# Mutations of a minibinder against a Nonomuraea NERD domain-containing protein

The target is a NERD domain-containing protein from Nonomuraea, possibly a single domain of it.

Target sequence: MDHLVIGPGGVVLVDSKRWHRNSSIRGHGGRLWIGRRPADSLVQATVFEAARVGEVLRAAGWKVPVMPVVAVHGAKLPRWGALTVSGVTMLRADRLCGWIRRHPPQLSSEQVASISTAAERVFPPYSAVE

Starting 65-residue minibinder: MYRIFAFKFPSGIAKIEVFDEKGRLLMFYTAPLNNKEDYEDFKSILRQFIREFGGNIEVEFFVIR

The predicted pose of the binder on its target:
């Protein structure tokens, strides 16, 4: 099960990855590279999971895009702490909430609350009611 | 004053809600909390919310049975 963050800037699916601090993360030739290996499967999996969450929310009545993000622990990113490949954003895990908040507001507080309620029903806490 | 409510449910799900001074939900986080890495991720998100909404913050944590 993946992490979700929902706020005025949108709905974000987060995949947390831990790499050795000496690992390089780069975008080159339209591909994501971790060290000297292409990471196409990570990109594809993250896109797939964000699409799955989007479908689940749509079935619950919410037609909202879900932004796929990889939150990076350990490894250093090559610039300002963010890198986007094929629609997946790689960013420092400790900058995630700030990144989301810097997006232009697309959701009202009422929409944020309603989508969050829908997300809870789909990813249930089961014992959280009252 | 901002309010942050953090929850751990018996299902293994964690939730964080951030409310503004008027009681409107600003941010919502939900994720599994099944292992040490999940717990570290949860703590990281909570610290980030505290940092982003700093100043006058009340934080409450609930373990639901």
């Amino acid at each position: 099960m993946d992490h979700l963050v929902i706020g005025p800037g949108g709905v974000v699916l987060v995949d947390s990855k831990r790499w050795h601090r000496n690992s390089s993360i780069r975008g080159h030739g339209g591909r994501l590279w971790i060290g000297r290996r292409p990471a196409d499967s990570l990109v594809q999996a993250t896109v797939f999971e964000a699409a799955r969450v989007g479908e689940v929310l749509r079935a619950a009545g919410w037609k909202v895009p879900v932004m796929p993000v990889v939150a990076v622990h350990g490894a250093k990113l090559p610039r300002w702490g963010a890198l986007t490949v094929s629609g997946v954003t790689m960013l420092r895990a400790d900058r995630l909430c700030g990144w989301i908040r810097r997006h232009p507001p697309q959701l009202s507080s009422e929409q944020v609350a309603s989508i969050s309620t829908a997300a809870e029903r789909v990813f249930p806490p089961y014992s959280a009611v009252e | 004053m901002y309010r942050i409510f953090a929850f751990k449910f018996p299902s293994g799900i964690a939730k964080i809600e951030v409310f503004d001074e008027k009681g409107r939900l600003l941010m919502f986080y939900t994720a599994p909390l099944n292992n040490k890495e999940d717990y570290e991720d949860f703590k990281s998100i909570l610290r980030q919310f505290i940092r982003e909404f700093g100043g006058n913050i009340e934080v409450e944590f609930f373990v639901i049975r």

The target's site comprises a strand running from D2 to G7, nearby strand residues S16, R18 and H73, helical stretches A93–R101 and S109–E120, and a loop at F123–Y126. The binder lays its third strand alongside the target's L4 and I6, and its first helix against the target's C97.

All structures and binding outcomes here come from computation, not experiment. Each round mutates the template, the best binder so far, and is compared with it.

## Round 1: E37→D/F53→H

The binder's helix residue E37 touches target R18, and its loop residue F53 touches target R101. The variant underperforms badly in silico. It has no reliable pose, so neither the shorter acid nor the more polar ring can be singled out.

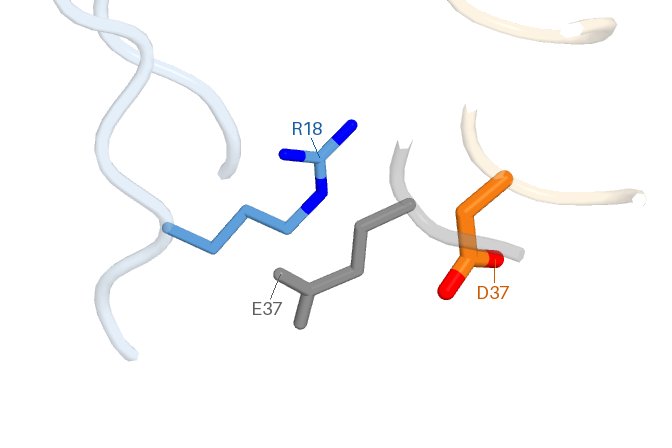
E37→D near target R18, overlaid on the earlier pose, with the old side chain gray, the new one orange and target residues blue. Each close-up shows one of several predicted models, with close polar atoms joined by dashes; some don't hold up in repeat predictions, and the text doesn't count them.

## Round 2: F9→L/Q48→K

F9, in the binder's first strand, rests on target P125. Helix residue Q48 hydrogen-bonds to the backbone of target A93, L96 and C97. The modelled interaction gets much weaker, and its geometry is uncertain. Lysine probably cannot reproduce the amide's bonds, though F9→L may contribute.

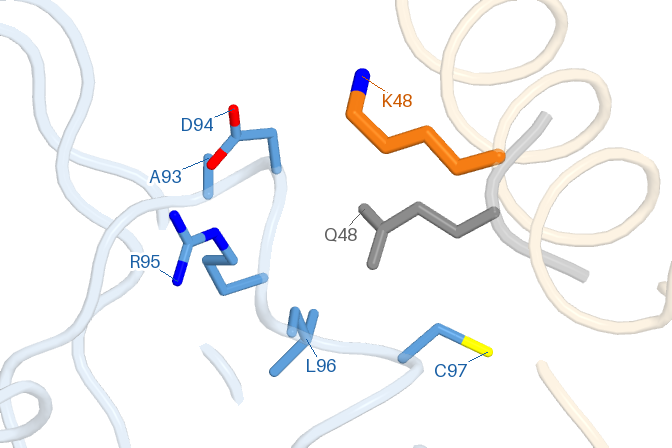
Q48→K with target residues A93 to C97.

## Round 3: L25→V/L26→Y

The binder's loop residue L25 contacts target V112 and A113, while strand residue L26 only grazes the target around P8. This pair comes out far behind in the prediction. V25 keeps A113 but loses V112, and Y26 settles against P8. Reduced nonpolar contact at position 25 is a plausible but unisolated cause.

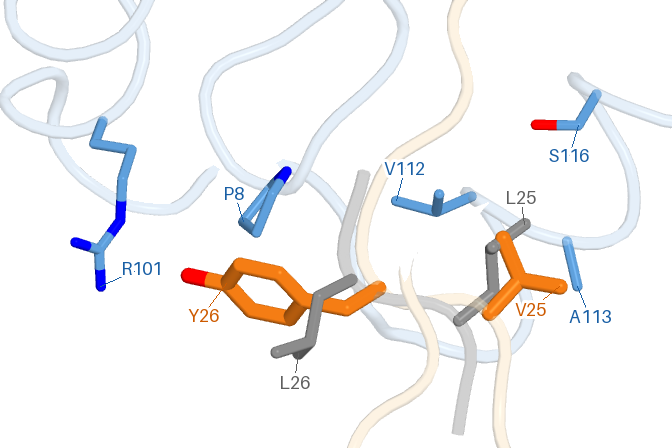
L25→V/L26→Y with target P8, V112 and A113.

## Round 4: I13→T

I13, in the binder's second strand, skims target M1 and F123–P125. Predicted binding is essentially unchanged, and the template stays. Threonine still brushes target P124 and P125, suggesting that a small, neutral side chain suffices here.

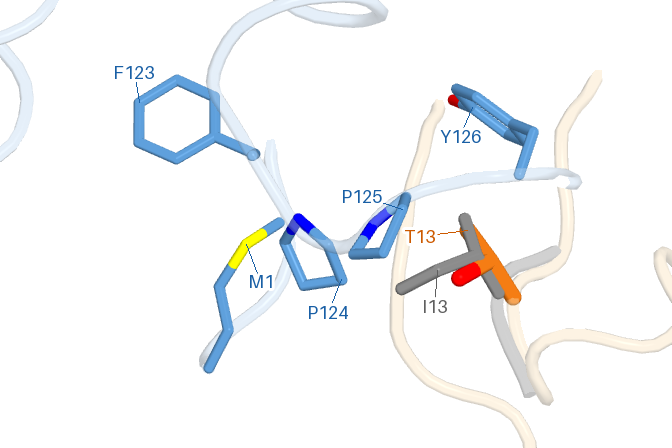
I13→T beside target M1 and F123–Y126.

## Round 5: Y29→N

Y29, in the binder's third strand, hydrogen-bonds to target H3 and lies against H3 and V5. The mutant is a much poorer predicted binder. Asparagine retains only V5, and the binder's neighboring M27 and F28 also shed contacts. Tyrosine's reach and broad ring probably help seat this strand.

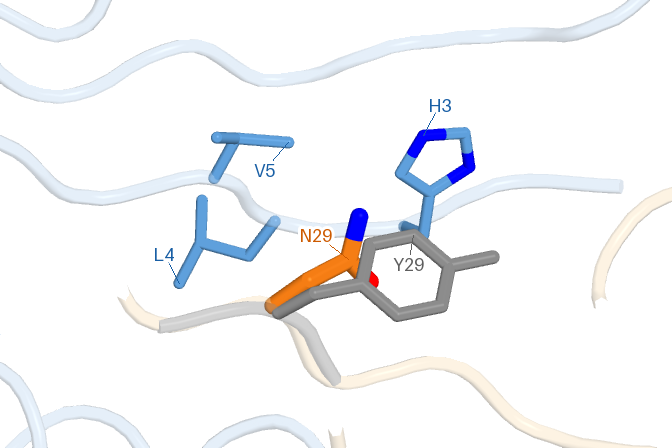
Y29→N with target H3, L4 and V5.

## Round 6: I13→E

Glutamate replaces the binder's I13, which lightly contacts target M1 and F123–P125. The variant underperforms in silico, although E13 touches target P125. Since threonine is tolerated, the likely cost is a charge beside this largely nonpolar loop.

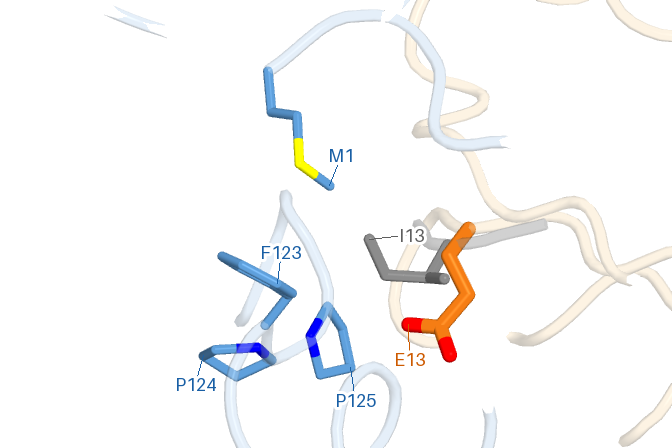
I13→E beside target M1 and F123–P125.

## Round 7: L26→F/R65→F

The binder's L26 sits at the interface margin near target P8, and its terminal R65 has no lasting target contact. The prediction is about level, leaving the template in place. F26 meets P8, while F65 finds no steady partner. A ring appears acceptable at position 26, which points tentatively to L25→V or the tyrosine hydroxyl in round 3.

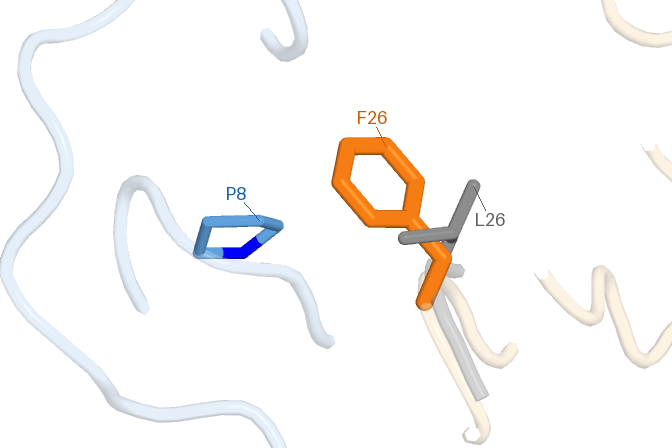
L26→F next to target P8.

## Round 8: P10→R/E37→R

The binder's loop residue P10 has no stable partner, while E37 touches target R18. The modelled interaction hardly shifts, and neither mutation is kept. R10 remains unengaged, and R37 contacts R18 despite their like charges. An acid therefore seems dispensable at position 37.

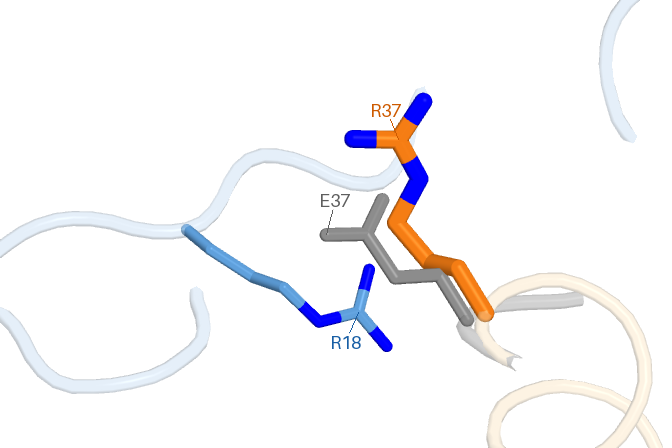
E37→R next to target R18.

## Round 9: R24→N/D41→R

The binder's loop residue R24 touches target S109. Helix residue D41 contacts target H3, hydrogen-bonds to S16 and H73, and forms a salt bridge with R18. The variant ties with the template in silico and is not adopted. N24 keeps S109, whereas R41 only touches S16. New binder contacts with target F123, P124 and Y126 may offset the lost polar network.

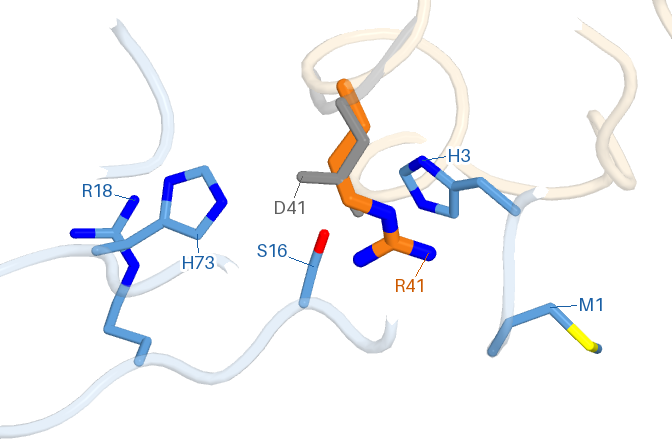
D41→R among target H3, S16, R18 and H73.

## Round 10: L26→I/Q48→H

The binder's L26 is peripheral, near target P8, while Q48 bonds to the target backbone at A93, L96 and C97. Predicted binding weakens sharply. I26 stays marginal, and H48 touches target D94 without making those hydrogen bonds. Their loss is the likelier cause, although the mutations are not separated.

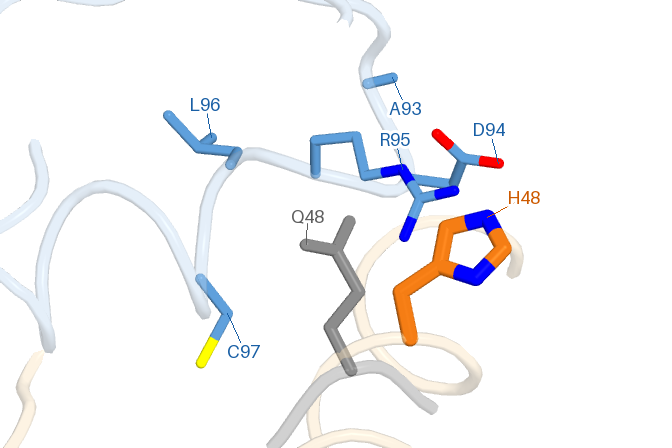
Q48→H with target residues A93 to C97.

## Round 11: I64→Q

I64, in the binder's fourth strand, makes no persistent target contact. The mutant is neither a better nor a poorer predicted binder, so the template stands. Glutamine is equally unengaged, consistent with a position outside the interface.

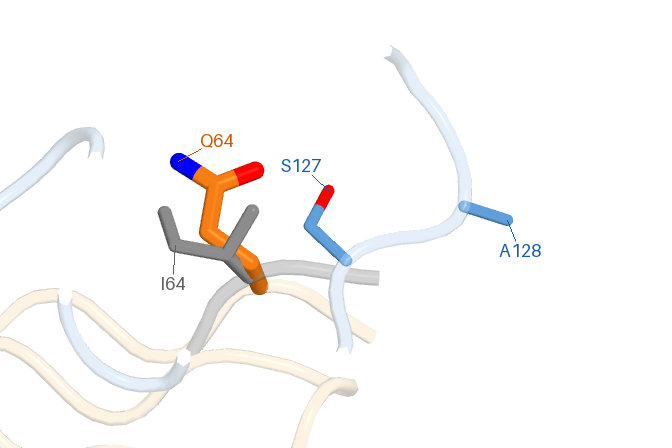
I64→Q with target S127 and A128.

## Round 12: F53→P

The binder's F53 follows its first helix and leans on target R101. Proline comes out far behind in the prediction, with no dependable pose. Its rigid ring and missing backbone NH may distort the end of the helix.

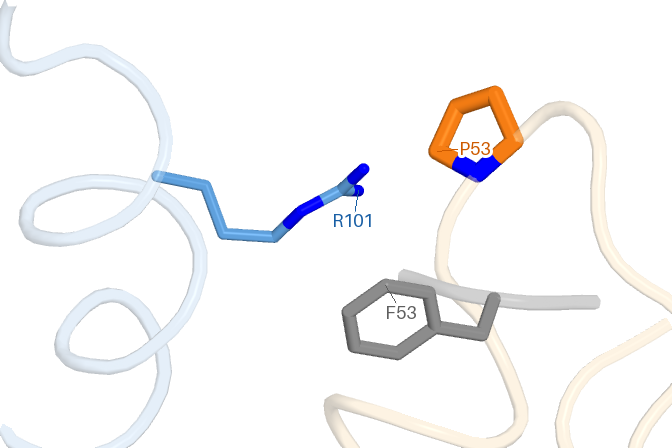
F53→P near target R101, overlaid on the earlier pose.

## Round 13: T30→I

T30, in the binder's third strand, touches target L4 and pairs with it through the backbone. The mutant outperforms the template in silico and replaces it. Isoleucine preserves the pairing and also reaches target E120 and F123, while the binder's I13 and P32 gain contact with F123. A larger, nonpolar, strand-favoring side chain probably fills this space better.

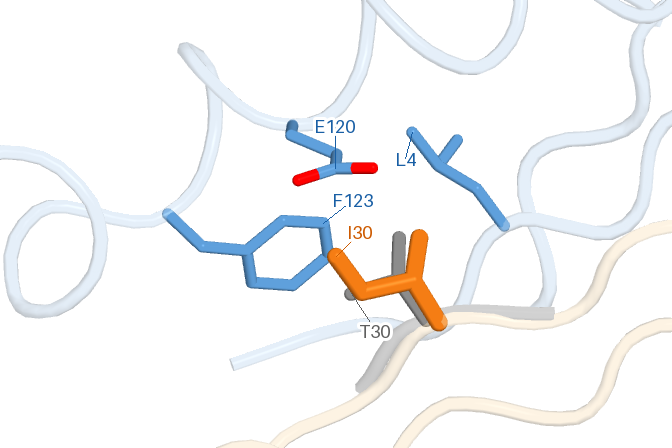
T30→I with target L4, E120 and F123.

## Round 14: I45→M

The binder's helix residue I45 rests against target C97. Predicted binding holds steady, and isoleucine is retained. Methionine makes the same contact, suggesting that either nonpolar shape serves.

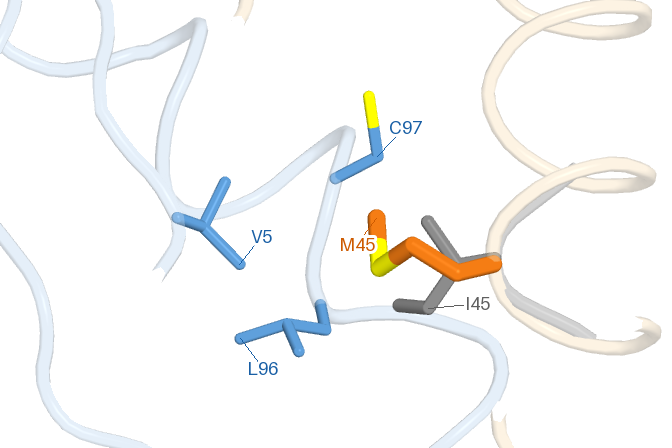
I45→M with target V5, L96 and C97.

## Round 15: E52→Q/F53→L

The binder's helix residue E52 touches target C97 and G98 and forms a salt bridge and a backbone hydrogen bond with R101, which F53 also contacts. The modelled interaction gets stronger, and both mutations join T30→I in the template. Q52 touches C97 and R101 without those bonds, and L53 only brushes R101.

These local losses do not explain the gain. Elsewhere, the binder's S11 and I13 pick up target Y126, which may help, but neither mutation can be credited alone.

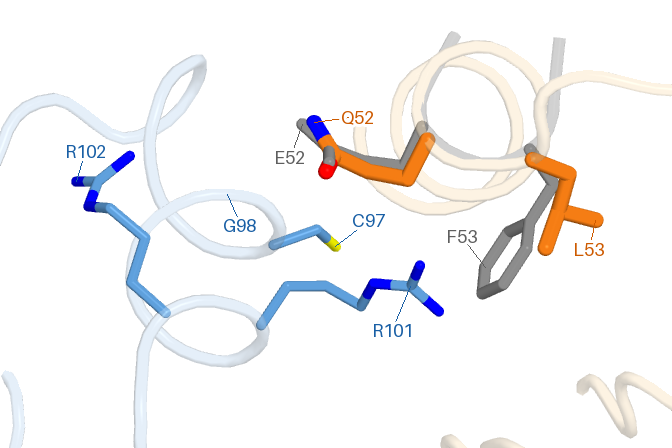
E52→Q/F53→L with target C97, G98 and R101.

## Round 16: I30→V

The binder's I30 now contacts target L4, E120, F123 and Y126. Valine gives a poorer predicted binder. It keeps the backbone pairing and F123 but misses E120 and Y126, and the binder's S11 and I13 lose contacts with the target loop. Valine is about the size of threonine, so isoleucine's advantage probably depends on its extra reach.

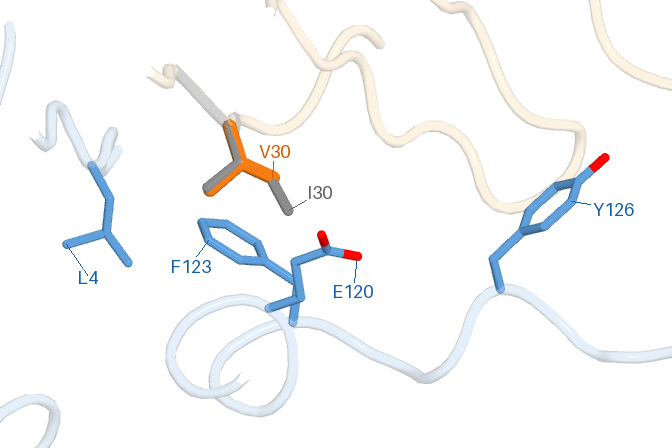
I30→V with target L4, E120, F123 and Y126.

## Round 17: R24→D/F28→L

The binder's R24 touches target S109. F28, in the third strand, pairs with the backbone of target I6 and lies against I6, S116 and E120. The variant underperforms by a wide margin in silico. D24 keeps S109, and L28 keeps the pairing but nestles only against S116. The missing ring is the likelier cause, though the new negative charge may also matter.

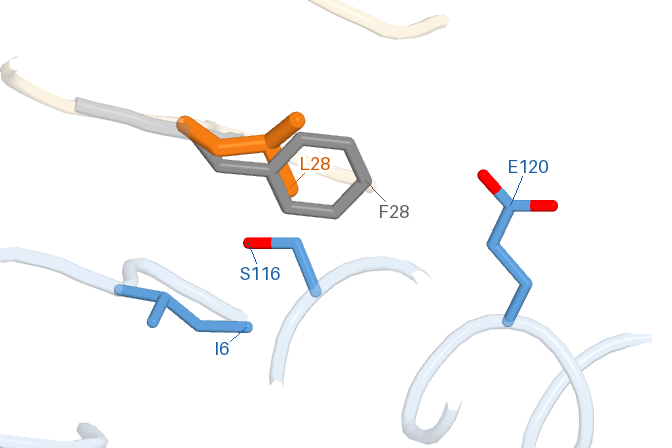
F28→L with target I6, S116 and E120.

## Round 18: Q48→L

The binder's Q48 still hydrogen-bonds to the backbone of target A93, L96 and C97. With leucine, the modelled interaction is much weaker. L48 touches C97, but its side chain cannot form hydrogen bonds. This single mutation supports the inference from the lysine and histidine variants that the amide anchors the helix.

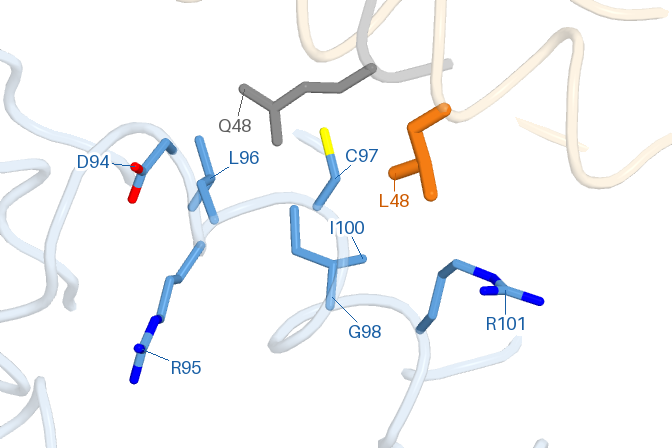
Q48→L with target D94, L96, C97 and neighbors.

## The resulting design

The best design carries T30→I/E52→Q/F53→L. It comes out ahead of the starting binder in the prediction, with a confidently modelled interface.

Final sequence: MYRIFAFKFPSGIAKIEVFDEKGRLLMFYIAPLNNKEDYEDFKSILRQFIRQLGGNIEVEFFVIR

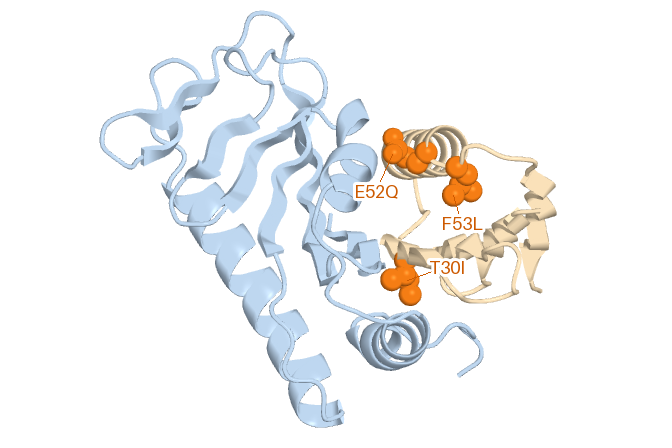
The final complex, with the target pale blue, the binder pale orange and side chains that differ from the start as orange spheres.

## What this target wants

The predictions favor a binder strand paired with target L4 and I6. Along it, they prefer tyrosine at position 29 against target H3 and V5, isoleucine at 30 reaching target F123 and Y126, and probably phenylalanine at 28. On the binder's helix, they favor glutamine at 48 to bond with the target backbone, and accept isoleucine or methionine at 45. The binder's Q52 and L53 are favored as a pair, and L25 is probably worth keeping.

The models disfavor shrinking the binder's side chains at 28–30, replacing Q48, and placing glutamate at 13 or proline at 53. The salt bridges to target R18 and R101 appear dispensable in the combinations tried, and binder positions 10, 64 and 65 show little predicted effect.